# Fitting a minibinder to a HEPN domain surface

How do you bind a surface where hydrophobic side chains lie among charged ones? A binder has to cover the greasy parts while giving the nearby charges acceptable neighbours. That is the problem posed by our target, a HEPN domain-containing protein from Betaproteobacteria.

Here is the target: MPEEELNNLARIGMLDKVPFSAALLHKMLATARTRLQDAQRVGNSPETRFDCAYTAIRAVADAALHAQGWRTSTSKPGHHQTTLQCLTHTLGVSPATVRVLDALRKQRNLSDYDGELVTEQALHECLQQAQTLLQRAEQQLAPLMNKTASGA

And here is the starting minibinder: SRAAFIFEMVQRQYRRIVAAAAGVEVADDDDDDDDHHHHRPATAEELIAQFRRYLDLYLELLYEELNQ

The predicted pose of the binder on its target:
């Protein structure tokens, strides 16, 4: 069950419980959409476009965790890997796709630290994954964005 | 495709192994983005293990494509 897996991560200190906020969820998904739009602007370098698309992936993953009342513990090493791994539990992403997303994280590290150029295949895959994840999140999390506190 | 991207990662990992075998220092690429640790060389065991993981993933993705 997804709740059990997330609770296990919290037990080892990788996730923190946070109160749900529909406004924050909306902001996280809006950020992801903006980053994806920036990545789709072909006038930027492939490296800039890759970084924007990867940032959109991260924003979607963070939003999906928030929808379950969690965030990664940013004071711990490996929190970006943990965010991607949680997508299996939060959005039903296949384990194989999570490993592809982790390979995109490694590509980004090599581009940032070693100046490795982003290939057309890496950029295309990052864009496709960002698009697919954002569409899935918008569909699955839309009911939560429309909730307001009862008591008006 | 996912498979095409992962095949590029297999090829890059092979080149990293060849470079390490030739005595070139090859850095560990598994660091987390926000918690940059001291840069250190990857060990031979780490390089081979990552190569196996990419190969296994690539084959899994190809199998999925053949069964669609």
């Amino acid at each position: 069950m997804p709740e059990e897996e997330l609770n296990n991560l919290a037990r080892i200190g990788m996730l923190d419980k946070v109160p749900f906020s529909a406004a924050l969820l909306h902001k996280m998904l809006a950020t992801a959409r903006t980053r994806l739009q920036d990545a789709q602007r072909v006038g930027n370098s492939p490296e800039t476009r890759f970084d924007c698309a990867y940032t959109a992936i991260r924003a979607v993953a963070d939003a999906a965790l928030h929808a379950q009342g969690w965030r990664t513990s940013t004071s711990k090493p490996g929190h970006h890997q943990t965010t991607l791994q949680c997508l299996t539990h939060t959005l039903g992403v296949s384990p194989a796709t999570v490993r592809v997303l982790d390979a995109l994280r490694k590509q980004r590290n090599l581009s940032d630290y070693d100046g490795e150029l982003v290939t057309e295949q890496a950029l295309h895959e990052c864009l496709q994954q960002a698009q697919t994840l954002l569409q899935r999140a918008e569909q699955q999390l839309a009911p939560l964005m429309n909730k307001t506190a009862s008591g008006a | 495709s996912r498979a095409a991207f992962i095949f590029e990662m297999v090829q890059r990992q092979y080149r990293r192994i060849v470079a390490a075998a030739a005595g070139v220092e090859v850095a560990d690429d598994d660091d987390d983005d926000d918690d940059h640790h001291h840069h250190r060389p990857a060990t031979a065991e780490e390089l081979i293990a990552q190569f196996r993981r990419y190969l296994d993933l690539y084959l899994e993705l190809l199998y999925e494509e053949l069964n669609q």

Its 68 residues form two helices joined by a long loop rich in aspartate and histidine. Each variant is made from, and compared with, the current lead, which at first is this starting design. All structures and binding outcomes here are computed predictions, and none comes from an assay.

## 1. F5S

We begin in the first helix with F5S, which is predicted to be severely damaging. The binder's phenylalanine sits among the target's V100, A103, L104, A122 and E125, and with serine there, no reliable binding pose emerges. A small, polar side chain probably cannot cover this largely hydrophobic patch.

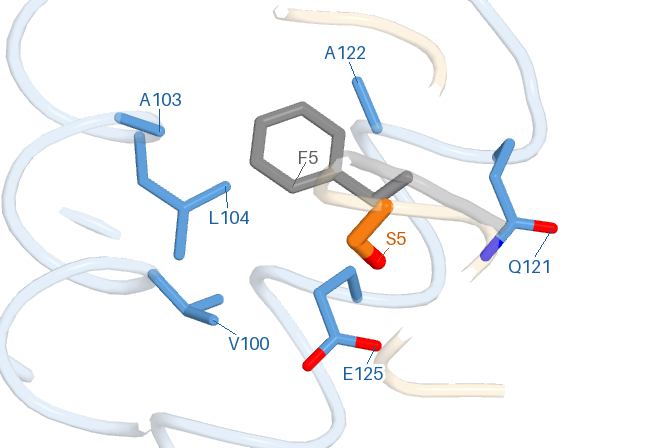
F5S is laid onto the earlier pose, with the old side chain gray, the new one orange, and target residues including V100, A103 and L104 blue. These views use one predicted model apiece and draw its polar contacts as dashes; the text follows the consensus of the predictions, so the two can differ.

## 2. R16E

Further along that helix, R16E reverses a charge and leaves the prediction about level. Neither side chain keeps a steady hold on the target, which may explain the indifference, although binder D32 loses its hydrogen bond to the backbone of target H79. We keep the starting design.

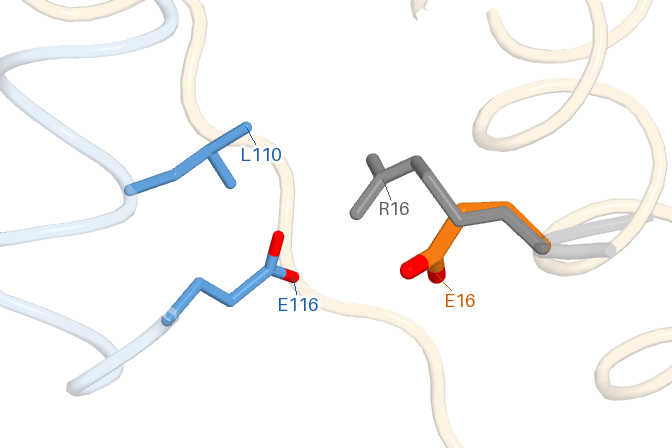
R16E is shown with target L110 and E116.

## 3. A4T, R16K, D30Q and E64T

Together, A4T, R16K, D30Q and E64T underperform in silico. In the binder's loop, D30 forms salt bridges with target R105 and K106 and a backbone hydrogen bond to Q81, whereas Q30 makes no lasting contact. Its loop neighbours also lose contacts with target N109 and G78.

On the helices, T4 still meets target Q121, K16 stays unengaged, and T64 gives up a faint touch on target A96. The loosened loop is a plausible cause, but we cannot separate the replacements.

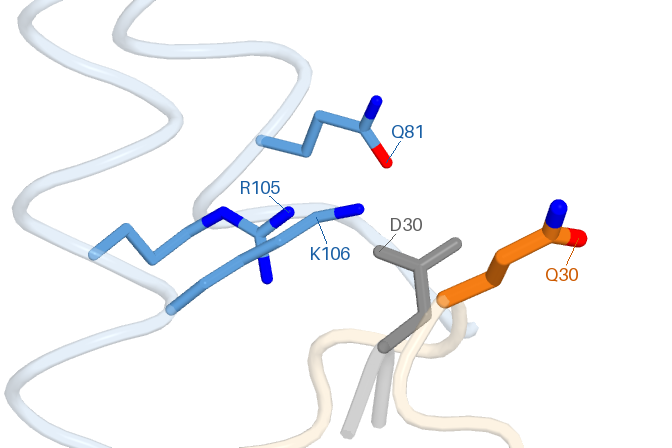
D30Q appears beside target Q81, R105 and K106.

## 4. E64N

Near the end of the second helix, E64N comes out far behind in the prediction. The original glutamate only grazes target A96, yet the variant cannot be placed on the target with confidence. The contacts do not explain so large an effect.

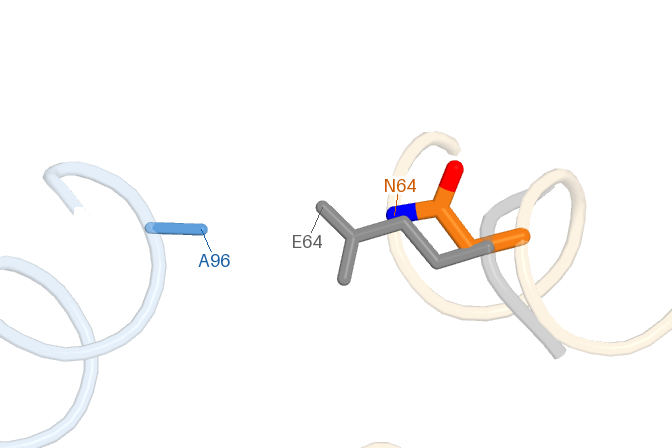
E64N is laid onto the earlier pose, with target A96 drawn.

## 5. S1Y

At the binder's amino terminus, S1Y is expected to reduce affinity sharply. Serine makes a backbone hydrogen bond to target Q121. With tyrosine the binder adopts a different pose, and this residue meets the target's E5, L9, T88 and H89. These new contacts seem a poor exchange for the original arrangement.

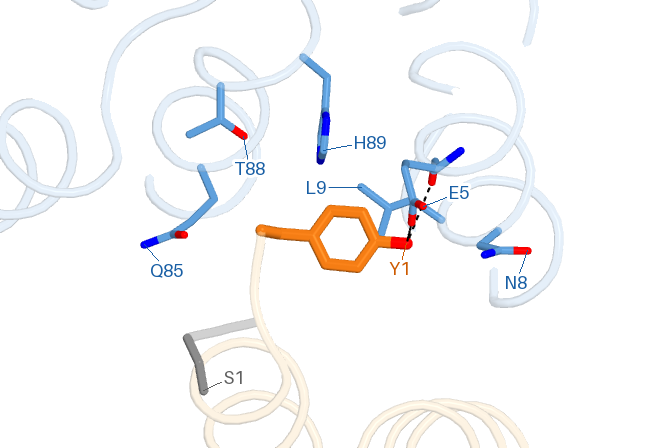
S1Y is shown with the old binder laid onto the new pose, near target E5, L9, T88 and H89.

## 6. D30N

Back in the loop, D30N outperforms the current lead in silico. Aspartate here pairs with target R105 and K106, but it also lies near the target's negative D102. Asparagine, similar in size but neutral, hydrogen-bonds to R105 and still rests against K106. Meanwhile, binder D29 gains contact with K106, and binder D33 forms a salt bridge with target R58.

The likely benefit is shedding a repulsion while staying in contact, which the longer glutamine did not manage in variant 3. We carry D30N forward.

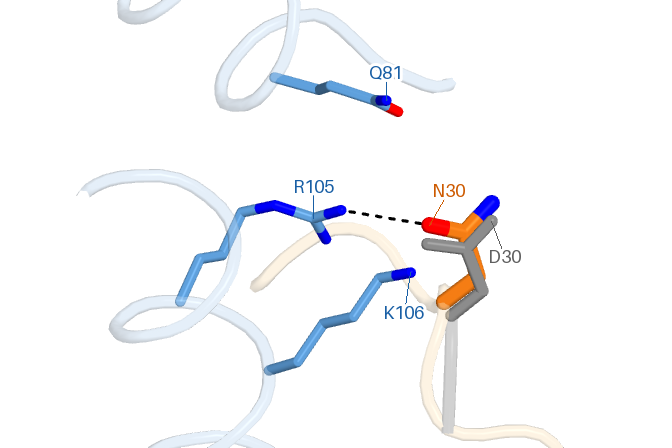
D30N is drawn with target Q81, R105 and K106.

## 7. H39R

Late in the loop, H39R is predicted to be tolerated, with no clear gain. Arginine keeps histidine's contact with target Y113 and adds a salt bridge to D114. Elsewhere, binder R53 gains a backbone hydrogen bond to target R99, while binder M9 and D33 let go of target A103 and R58, respectively. These changes may cancel, and the current lead stays.

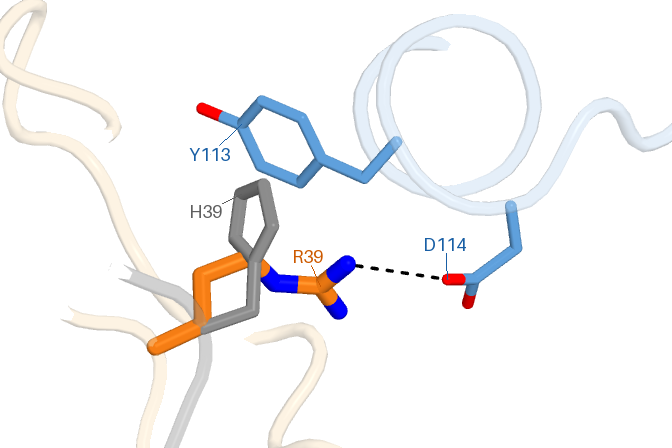
H39R appears with target Y113 and D114.

## 8. F5Q, D35T, R53K and E60V

The combination of F5Q, D35T, R53K and E60V is expected to hurt badly. No dependable pose remains, so we can only ask what has been removed: the aromatic ring at position 5, and the glutamate that pairs with target R99. Binder D35 has no steady contact to lose, and position 53 stays positive. The result echoes F5S, though it does not isolate F5Q.

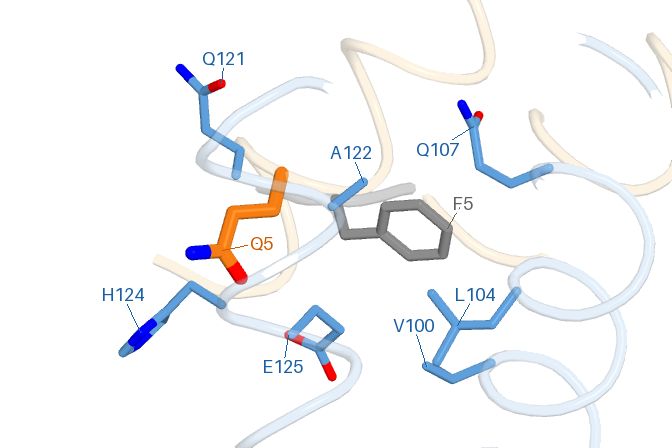
F5Q is shown with target residues including V100, L104, A122 and E125.

## 9. D29A, H39R, Q50E and R53E

With D29A, H39R, Q50E and R53E, the variant comes out ahead in the prediction. Look at the second helix. Q50E turns a hydrogen bond with target K106 into a salt bridge. R53E removes a positive charge from beside that lysine and forms a salt bridge with target R99.

In the loop, A29 preserves aspartate's contacts with target K106, L110 and N109. Binder R39 adds a hydrogen bond to the backbone of target Y113, and binder A27 now leans on that tyrosine.

Better charge matching is an attractive explanation, especially as H39R alone changes little, but no single replacement can claim the gain. All four join D30N in the current lead.

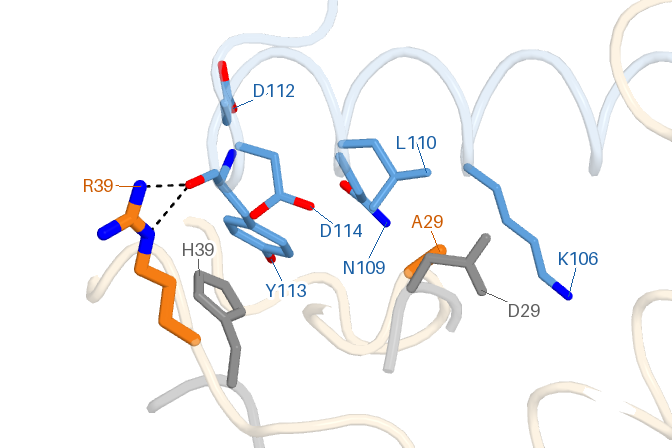
D29A and H39R are drawn with target K106, N109, L110, D112, Y113 and D114.

## 10. R12Q

In the first helix, R12Q makes little difference in silico. Arginine hydrogen-bonds to target Q107 and lies against L110 and E116. Glutamine retains only the hydrogen bond, while binder M9 picks up contact with Q107. The positive charge appears dispensable, but we keep the current lead.

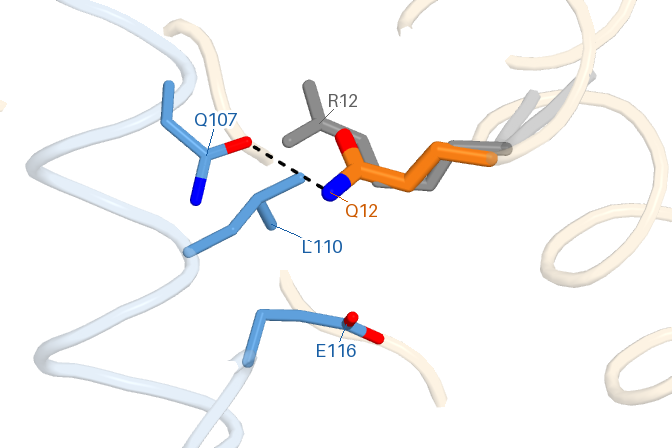
R12Q appears beside target Q107, L110 and E116.

## 11. R2N, D33Q, E50K and E60N

Next come R2N, D33Q, E50K and E60N, which together underperform by a wide margin in silico. At position 50, a salt bridge with target K106 becomes a meeting of like charges. At position 60, the salt bridge with target R99 fades to a glancing contact.

Binder N2 loses arginine's hydrogen bond to target T97, and binder F5 slips off target V100, although Q33 in the loop settles against target Y113. Spoiled charge pairing along the second helix probably contributes, but its share is unknown.

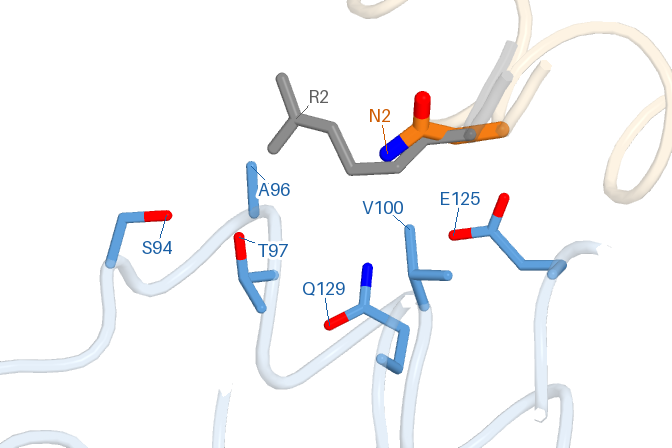
R2N is shown with target residues including T97, V100 and E125.

## 12. E8A

Trimming the first helix's glutamate with E8A is predicted to be tolerated. The hydrogen bond to target T119 disappears, and alanine only brushes T119 and Q121. Binder S1 and A4 also release Q121, while F5 gains contact with it. These polar interactions seem to add little, perhaps because water satisfies the same groups. The replacement is not retained.

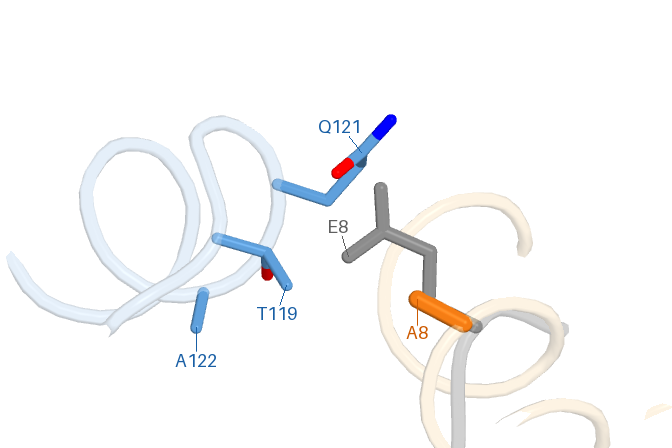
E8A is drawn with target T119, Q121 and A122.

## 13. R2M

At the start of the first helix, R2M runs level with the current lead in the prediction. Methionine loses the hydrogen bond to target T97 but preserves the packing against V100 and E125 and the backbone hydrogen bond to E125. Arginine's hydrocarbon stem may matter more here than its charged tip. R2 stays.

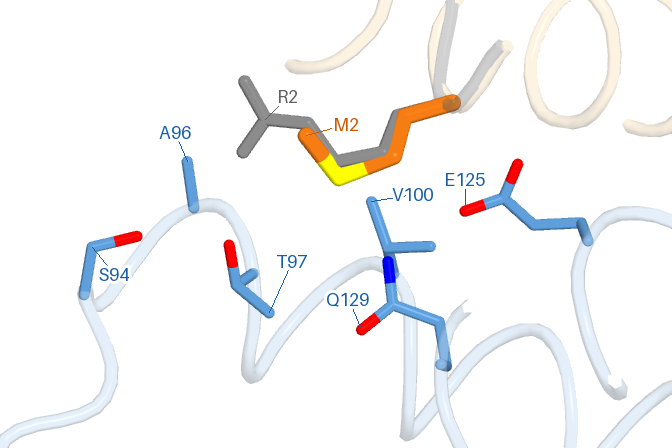
R2M appears among target residues including T97, V100 and E125.

## 14. R12K

R12K is expected neither to help nor to hurt. Lysine keeps the hydrogen bond to target Q107 and the contact with E116, but leaves L110. Binder M9 and D33 gain contacts with target Q107 and Y113, respectively. As with glutamine, a long polar side chain that reaches Q107 seems sufficient, and the current lead is unchanged.

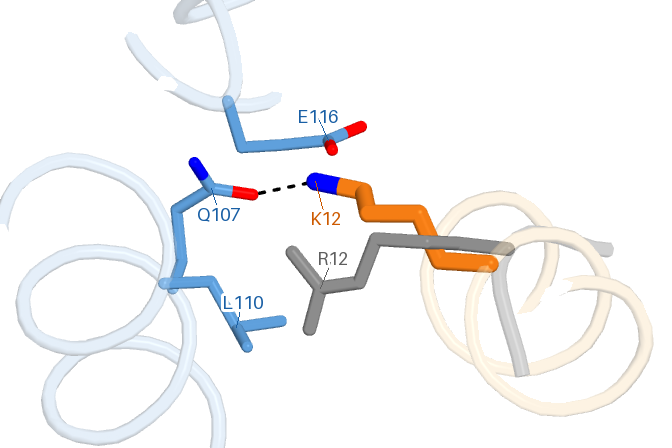
R12K is shown with target Q107, L110 and E116.

## 15. E8R, R16P, D32T and E53G

Taken together, E8R, R16P, D32T and E53G are expected to reduce affinity. In the loop, D32 touches target H80, pairs with R105 and hydrogen-bonds to N109, whereas threonine merely skims Y113. Binder G53 has a backbone hydrogen bond to target R99 in place of the salt bridge. Binder R8 shifts its hydrogen bond from target T119 to Q121, and binder P16 loses arginine's contact with target L110.

Proline and glycine also tend to destabilize helices, so lost salt bridges and a less stable fold could both contribute.

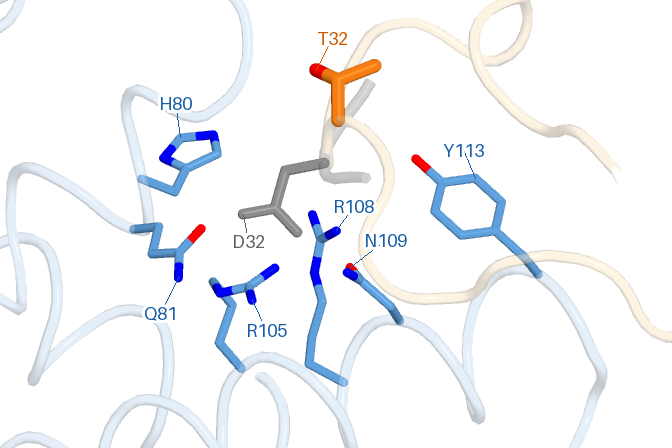
D32T is drawn with target residues including H80, R105, N109 and Y113.

## 16. D31E

Lengthening a loop side chain with D31E leaves predicted binding essentially unchanged. Both residues make a backbone hydrogen bond to target Y113, an interaction that presumably cares little about an extra methylene group. We keep D31.

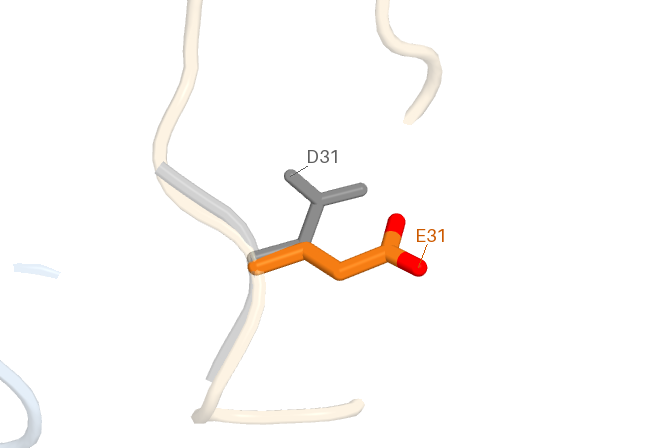
D31E is shown with no target residue near enough to draw.

## 17. R2M, R12Q, L55R and Y58F

Combining R2M, R12Q, L55R and Y58F gives roughly a tie in silico. The first two behave as they do alone: M2 holds target V100 and E125, and Q12 hydrogen-bonds to target Q107. Positions 55 and 58, in the second helix, have no persistent target contact before or after, which may be why they accept change. None is carried forward.

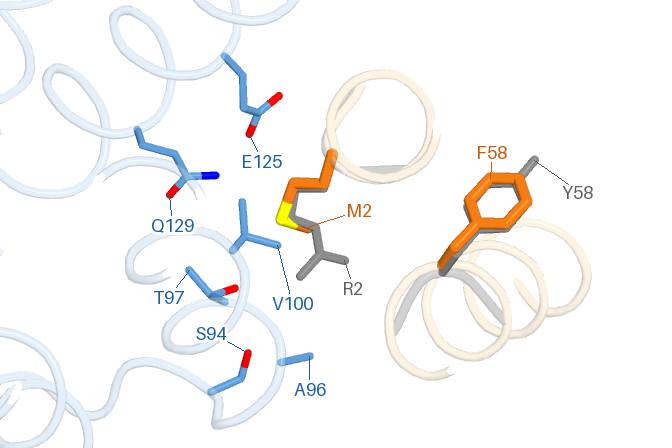
R2M and Y58F are shown, with target residues including T97, V100 and E125.

## 18. R2L, E8Q, R12N and L57A

The variant with R2L, E8Q, R12N and L57A falls far behind in the prediction. On the second helix, L57 lies across target A96, R99 and V100, and alanine loses all of that contact. On the first, L2 keeps its packing but loses hydrogen bonds to target T97 and E125. Binder Q8 still bonds to target T119, while binder N12 bonds to target E116 instead of Q107.

Because positions 2, 8 and 12 tolerate other replacements, the missing leucine is the natural suspect, although L57A is never tested alone.

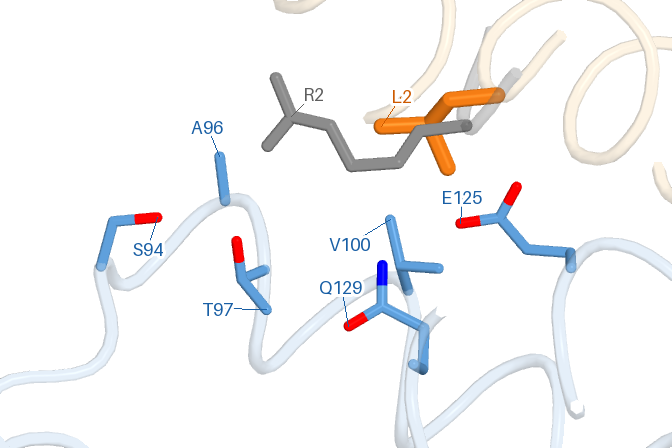
R2L appears with target residues including T97, V100 and E125.

## What this target wants

The best design overall is variant 9, which carries D29A, D30N, H39R, Q50E and R53E. It comes out far ahead of the start in the prediction, and its interface is modelled with confidence.

Here is its sequence: SRAAFIFEMVQRQYRRIVAAAAGVEVADANDDDDDHHHRRPATAEELIAEFREYLDLYLELLYEELNQ

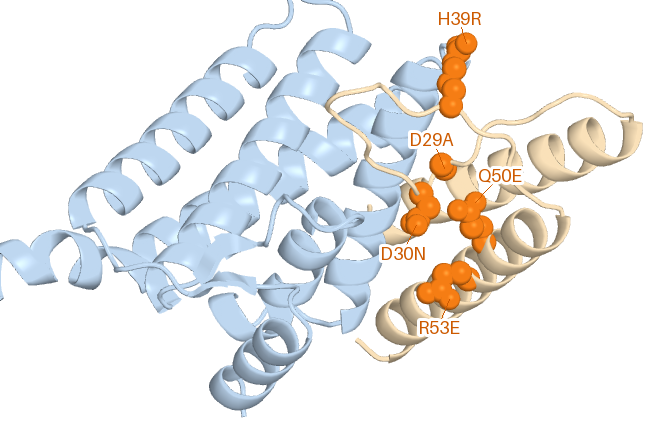
The final complex shows the target in pale blue and the binder in pale orange, with side chains that differ from the start as orange spheres.

The predictions favor a hydrophobic centre, with binder F5 covering target V100, A103, L104 and A122, and binder I6, Y54 and L57 adding to the packing. The evidence for a large nonpolar side chain is most direct at position 5 and suggestive at 57.

Around that centre, they favor glutamates at binder positions 50, 53 and 60, facing target K106 and R99, although this evidence comes from combined replacements. In the loop, they favor a compact, neutral asparagine at 30, while D32 pairs with target R105 and several loop residues gather around target Y113. Binder positions 2, 8, 12 and 31 allow more freedom: methionine serves at 2, alanine at 8, glutamine or lysine at 12, and glutamate at 31.

The predictions caution against shrinking the hydrophobic anchors or making them polar, against positive charge beside target K106, and, more tentatively, against proline or glycine in the helices. They also disfavor tyrosine at position 1 and asparagine at 64, so a residue with little target contact is not automatically free to change.